Researcher: The target is a TfoX N-terminal domain-containing protein from Euryarchaeota: MPFYTETESQQVREKFEEIVLPWPEVTKKKMFGSPTYSARGTIFAMLVNGGIILSQLDEAQKAALLSGTDAEYFVAHGRVIKKWVLIRIQDTGEVERFIPFIEASYHRAMK

The starting antibody Fv, numbered sequentially along each chain, is: VH: QVKLVQSGAEVKKPGASVKVSCKASGYTFTDYLTAWVRQAPGQGLEWIGEIILVIDYENYAQKFQGRATMTADTSTSTVYMELSSLRSEDTAVYYCARAGEGFFDPLVWGQGTTVTVSS VL: DIQMTQSPSSLSASVGDRVTITCQASQDVSKELNWYQQKPGKAPKLLIYYANKLQSGVPSRFSGSGSGTDYTFTISSLQPEDIATYYCQQIHGQTVTFGGGTKVEIK

Structure prediction before any mutation:
């Protein structure tokens, strides 16, 4: 089962890309059927149906998301991916709410 | 043409280590899960561990934790599995396998590497 | 670790027979269960993934079913080329485990 479909997530993807593709050294490719974004070859985000995975957050940033929102560690087939936090996005308006965390993940990937 | 080619057979003494290689071609190997599975003579399949390089993810069966180590050389598209403190019960065929696109299921398998541990 | 109990350990059947193999998991694996075929001297081959989905290129006589802890693999009409050992594999838990295997032979 794919984690991402255009039919469910196109609008969120377009909003997300409007924000991040202009950032320096961002590249896009598909991984596991999902749009995946890297800075200097380090993945900082991936889109799935229902949300955005951030892969470069530090422990304080993860804790803030996990305690203050309905974010969770990403689970793929029973495997908890400890470096990945899934933020829940229901519509395009919610993407802007998380820009500080998206930026934090990007900046750490740039290091 | 996704392909996995493994290193040749090894004969080792108890207490030694072995390092088996798995060279990938036809795909960006850092982006896919590579699993290691072994099979002792006349026995079933036994999972050792798995690695996805691009997300810095690795996981081992509890039995192999501390004895098995996976590493990679991105310049040669090769994953390695090293098993230390070898015993006779480690005699087996060792397989690497790549999961399919969008799934964490071993789909493409290497040819196997026979490791024999004997005095 | 999630334990996989596969049965039977071996069976003999005639060409054309329906063959059924079962796997029971020690806990719910939520259909994250695969079936492999292995012929002597060769690497395993994936036949069924996610309990009931047929891998591309696999003949339709192979099928899988089940949920929770109980899973079944079926060959609807056994063919001579189906002589092999079959394994279930769960990928639900943090570690992967295989069933003990079922050796299938022709009478």
């Amino acid at each position: 089962m794919p984690f991402y479909t255009e039919t469910e997530s196109q609008q969120v993807r377009e909003k997300f890309e409007e924000i991040v593709l202009p950032w320096p050294e961002v590249t896009k490719k598909k991984m596991f059927g999902s749009p995946t974004y890297s800075a200097r070859g380090t993945i900082f985000a991936m889109l799935v149906n229902g949300g955005i995975i951030l892969s470069q957050l530090d422990e304080a940033q993860k804790a803030a998301l996990l305690s203050g929102t309905d974010a969770e560690y990403f689970v793929a087939h029973g495997r908890v991916i400890k470096k990945w936090v899934l933020i829940r996005i229901q519509d395009t308006g919610e993407v802007e709410r998380f820009i500080p965390f998206i930026e934090a993940s990007y900046h750490r990937a740039m290091k | 043409q996704v392909k996995l080619v493994q290193s040749g057979a090894e004969v080792k003494k108890p207490g030694a280590s072995v390092k088996v290689s798995c060279k990938a071609s036809g795909y960006t190997f850092t982006d896919y899960l590579t699993a290691w599975v072994r099979q002792a003579p006349g026995q079933g399949l036994e999972w050792i561990g798995e690695i996805i390089l691009v997300i810095d993810y690795e996981n081992y069966a509890q039995k192999f934790q501390g004895r098995a180590t996976m590493t990679a050389d991105t310049s040669t598209s090769t994953v390695y599995m090293e098993l230390s403190s070898l015993r006779s019960e480690d005699t087996a065929v060792y397989y690497c396998a790549r999961a399919g696109e969008g799934f964490f299921d071993p789909l493409v398998w290497g040819q196997g590497t026979t490791v024999t541990v004997s005095s | 670790d999630i334990q996989m109990t596969q049965s039977p350990s071996s069976l003999s059947a005639s060409v054309g027979d329906r063959v059924t193999i079962t796997c029971q998991a020690s806990q719910d694996v939520s259909k994250e269960l695969n079936w492999y075929q292995q012929k002597p001297g060769k690497a395993p081959k994936l036949l069924i993934y996610y309990a009931n989905k047929l891998q591309s290129g696999v003949p339709s006589r192979f099928s899988g079913s089940g949920s929770g802890t109980d899973y079944t693999f079926t060959i609807s009409s056994l063919q001579p080329e189906d002589i092999a050992t079959y394994y279930c594999q769960q990928i639900h838990g943090q570690t992967v485990t295989f069933g003990g295997g079922t050796k299938v032979e022709i009478k």

Modeller: Every structure and binding outcome here comes from computation rather than measurement.

Researcher: What happens in the first round, with heavy D31→V and heavy F103→Y?

Modeller: Predicted binding is far weaker. Heavy D31, in CDR-H1, forms a salt bridge with target K29 and rests against target M31, while heavy F103, in CDR-H3, has no lasting contact. Valine cannot keep that charge pair, a plausible cause, but the variant's pose is uncertain and neither mutation is tested alone.

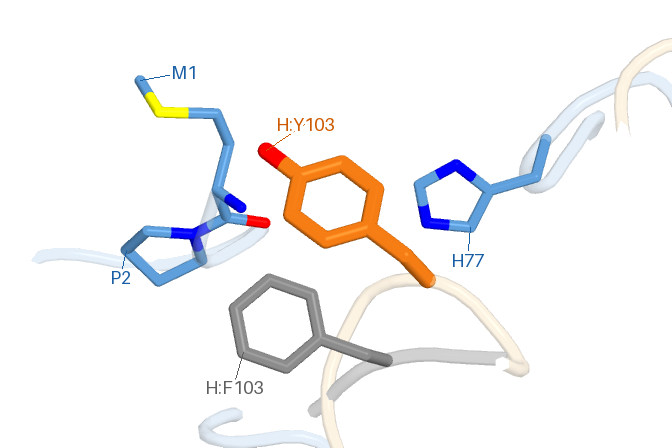
Heavy F103→Y is overlaid on the starting pose near target M1, P2 and H77, with the old side chain gray, the new one orange and target residues blue. In every panel, a dashed line is a polar contact in that particular model; some don't hold up in repeat predictions, and the text doesn't count them.

Researcher: Back on the starting design, what about heavy F103→L with heavy F104→N?

Modeller: The pair is predicted to destabilize the complex. The ring of heavy F104 lies against target A76, H77 and R79, and a small, polar asparagine probably covers that loop poorly. The variant cannot be placed reliably, so its contacts are unknown.

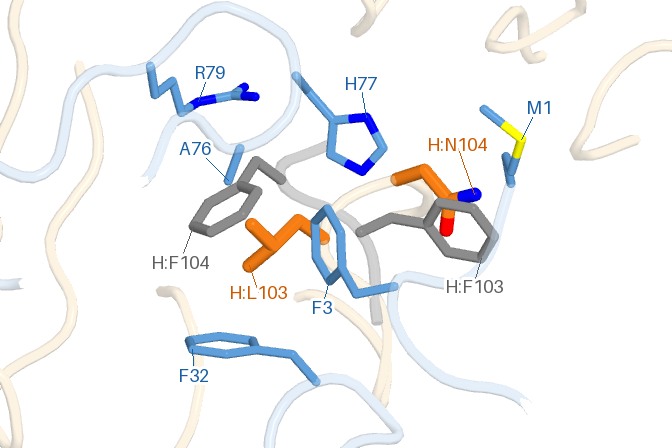
Heavy F103→L and F104→N are shown with target M1, F3, F32, A76, H77 and R79.

Researcher: And light E32→K, in CDR-L1?

Modeller: It is predicted to bind more weakly. Glutamate touches target H77 and hydrogen-bonds to it, whereas lysine touches it without the bond. A positive charge may be unwelcome beside this histidine and the nearby target R79.

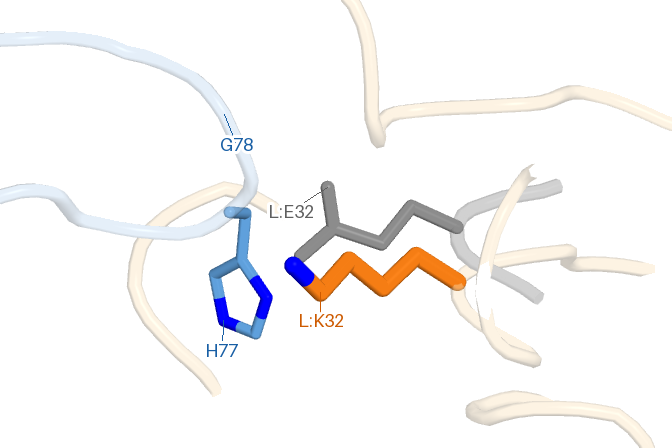
Light E32→K is shown with target H77 and G78.

Researcher: What does light Q94→K do in CDR-L3?

Modeller: Predicted binding is about the same. Glutamine only grazes target G78, and lysine brushes target G78 and R79. The position seems too peripheral for the added charge to matter.

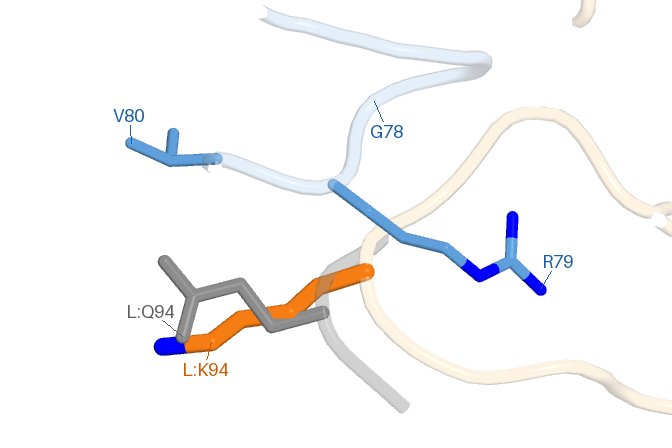
Light Q94→K appears with target G78, R79 and V80.

Researcher: How does heavy E101→D fare in CDR-H3?

Modeller: The prediction hardly moves. Glutamate has no persistent contact, and the shorter aspartate, with the same charge, only skims target F32 and G33.

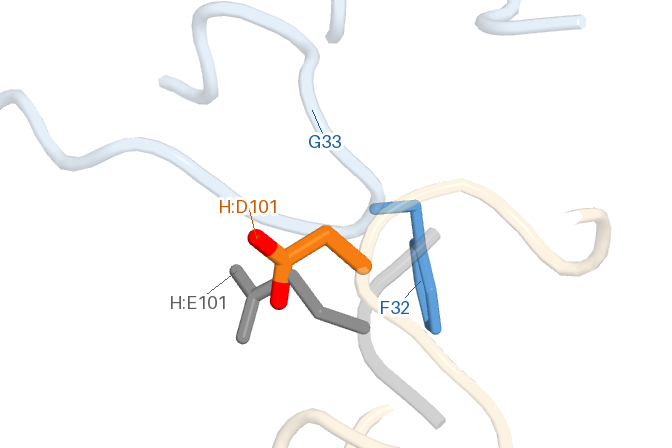
Heavy E101→D appears with target F32 and G33.

Researcher: Suppose heavy I52→M, in CDR-H2, comes with light E32→G?

Modeller: Modelled binding stays level. Methionine takes over isoleucine's hydrophobic contact with target F32. Glycine lets go of target H77, but light Y50 now leans on that histidine, which may compensate.

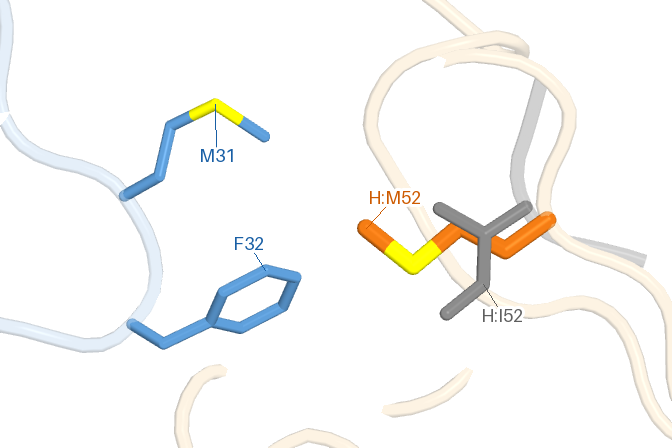
Heavy I52→M is drawn with target M31 and F32.

Researcher: What about light E32→I with light I91→G?

Modeller: There is little change in predicted binding. The new isoleucine meets target H77 without glutamate's hydrogen bond, so that bond looks dispensable. Light position 91, in CDR-L3, bonds to target R79 through its backbone, which glycine also does.

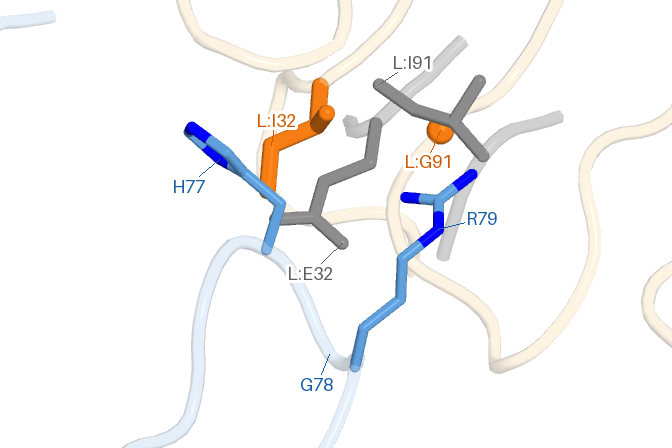
Light I91→G and E32→I are drawn with target H77, G78 and R79.

Researcher: And heavy Y57→F, in CDR-H2?

Modeller: It is predicted to bind about as tightly, so the starting design remains the current lead. Tyrosine sits against target I81, and phenylalanine keeps that contact while also reaching target R79. The hydroxyl apparently adds little.

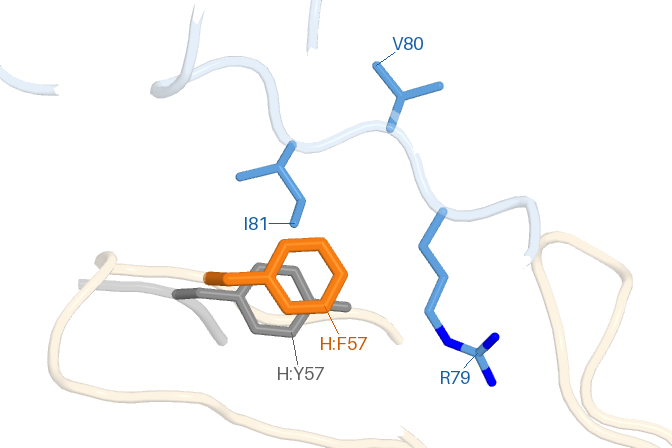
Heavy Y57→F is shown with target R79, V80 and I81.

Researcher: What comes of heavy G102→N with light I91→D?

Modeller: Predicted binding is stronger, and this becomes the current lead. Where light I91 offers a backbone hydrogen bond to target R79, aspartate forms a salt bridge with it and a hydrogen bond to target H77. Heavy position 102 goes from no regular contact to brushing target F32 and G33. An acid matched to this basic loop is the likelier explanation, though the round does not separate the two mutations.

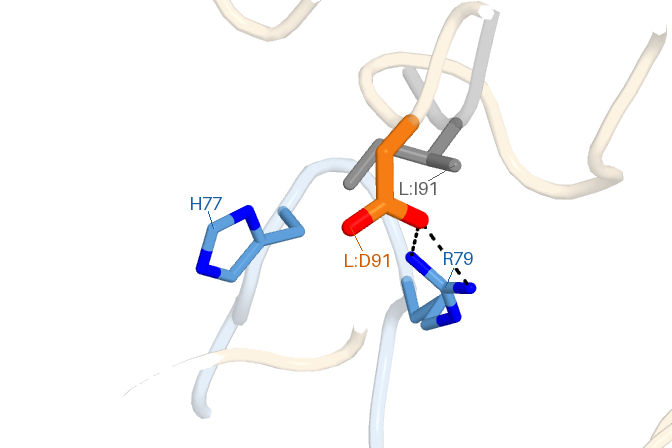
Light I91→D is shown with target H77 and R79.

Researcher: With both carried forward, what does heavy I55→A do?

Modeller: It is predicted to bind far more tightly and joins the current lead. In CDR-H2, isoleucine contacts target I81 and W84, while alanine keeps only W84. However, heavy V54 gains a backbone hydrogen bond to target K83, and heavy D56 settles against that lysine. Removing bulk may let the loop seat more closely.

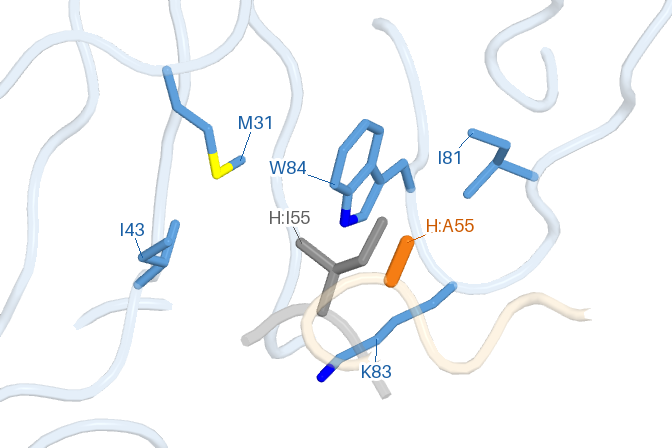
Heavy I55→A appears with target M31, I43, I81, K83 and W84.

Researcher: On that design, how about heavy F104→L?

Modeller: Predicted binding weakens. Phenylalanine spans target F3, A76, H77 and R79, but leucine reaches only the latter two. Light D91 also loses its hydrogen bond to target H77, although heavy L33 picks up target R79. Hydrophobicity alone seems insufficient without the broad ring.

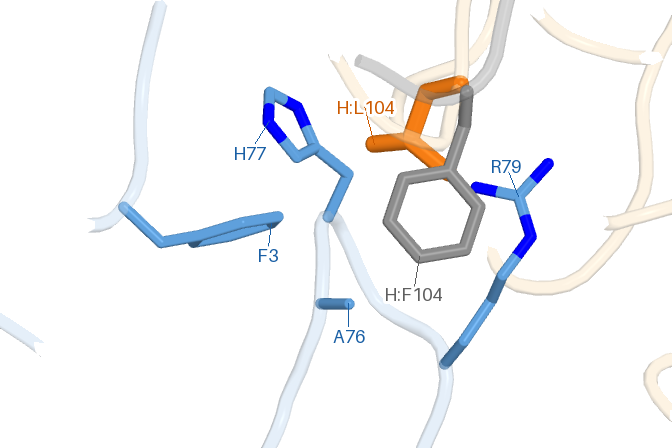
Heavy F104→L appears with target F3, A76, H77 and R79.

Researcher: What follows from light E32→Y?

Modeller: Predicted binding matches that of the current lead, more or less. Tyrosine stays against target H77 but gives up the hydrogen bond. Other gains may offset this: heavy N102 bonds to the backbone of target G33, heavy F103 meets target M1, and heavy F104 meets target F32.

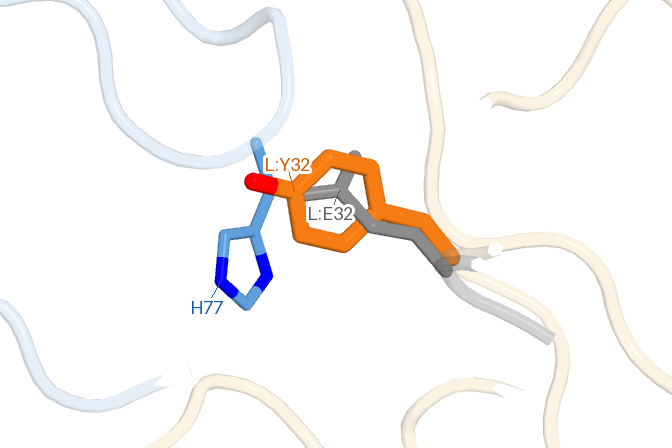
Light E32→Y is drawn with target H77.

Researcher: And heavy E101→D together with heavy F103→D?

Modeller: They are predicted to destabilize the complex greatly. In the current lead, heavy E101 makes backbone-to-backbone hydrogen bonds with target F32 and G33, whereas aspartate here just rests on F32. Heavy position 103 shifts from grazing target F32 to grazing target M1 and P2. Heavy F104 leaves target A76, H77 and R79 for P2, while heavy L33 meets target R79. The extra charge may rearrange CDR-H3 and pull the ring from its site.

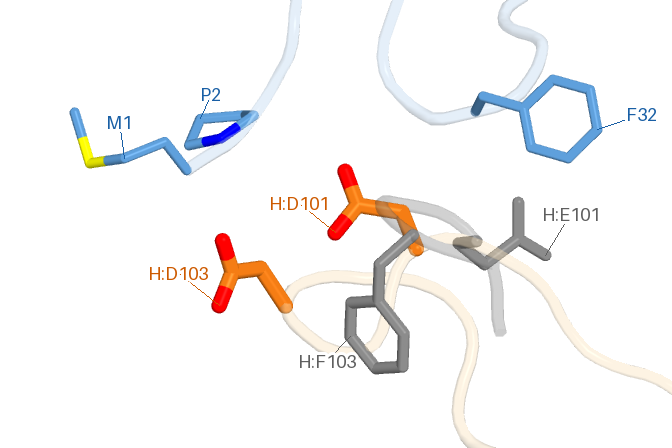
Heavy E101→D and F103→D are drawn with target M1, P2 and F32.

Researcher: What about heavy Y57→F with heavy D105→T?

Modeller: Computed binding is essentially unchanged. Either ring lies against target R79 and I81, and heavy position 105, in CDR-H3, makes no consistent contact with either side chain.

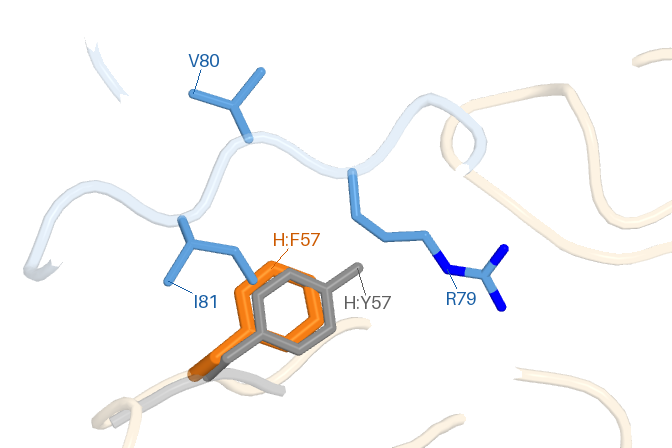
Heavy Y57→F appears with target R79, V80 and I81.

Researcher: How does heavy E101→D behave alone on the current lead?

Modeller: Predicted binding holds steady, and the mutation is not kept. The backbone bond to target F32 survives, the one to target G33 goes, and heavy F104 gains contact with target F32. This suggests that the large loss alongside heavy F103→D comes from that mutation or from the combination.

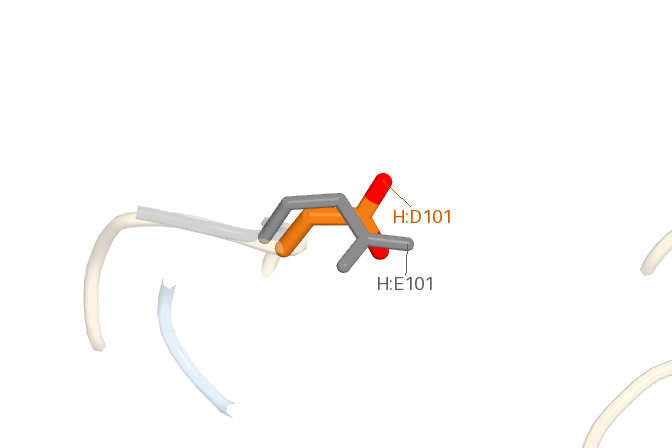
Heavy E101→D is shown with no target residue near enough to draw.

Researcher: Which design is best overall?

Modeller: The one carrying heavy I55→A, heavy G102→N and light I91→D, predicted to bind far more tightly than the start, with a confidently modelled interface: VH: QVKLVQSGAEVKKPGASVKVSCKASGYTFTDYLTAWVRQAPGQGLEWIGEIILVADYENYAQKFQGRATMTADTSTSTVYMELSSLRSEDTAVYYCARAGENFFDPLVWGQGTTVTVSS VL: DIQMTQSPSSLSASVGDRVTITCQASQDVSKELNWYQQKPGKAPKLLIYYANKLQSGVPSRFSGSGSGTDYTFTISSLQPEDIATYYCQQDHGQTVTFGGGTKVEIK

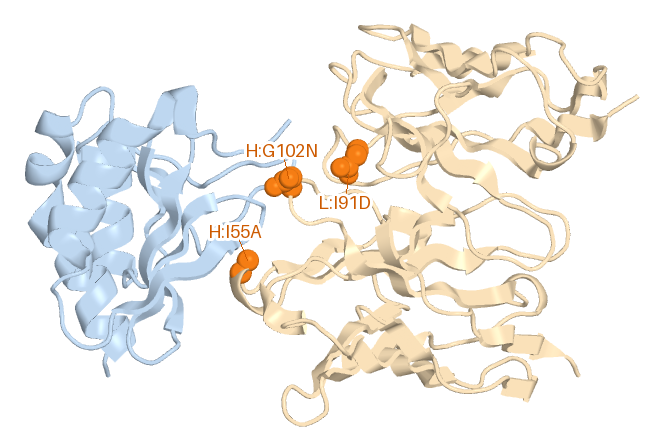
The whole final complex shows the target in pale blue, the binder in pale orange and side chains that differ from the start as orange spheres.

Researcher: So what does this target want from a binder?

Modeller: The predictions favor acids facing its basic residues: heavy D31 at target K29, heavy D56 at target K83, and heavy E50 and light D91 at target R79. They favor aromatic rings at heavy 104 and 57, against the target loop from A76 to I81, and a small side chain at heavy 55, beside target W84. Hydrophobic heavy I52 and V54 cover target F32, M31 and I43, while heavy 101 contributes through its backbone.

Light 32 tolerates several uncharged replacements, but lysine is disfavored. The predictions also argue against shrinking heavy F104 and, on evidence from paired mutations only, against removing the acid at heavy 31 or adding one at heavy 103.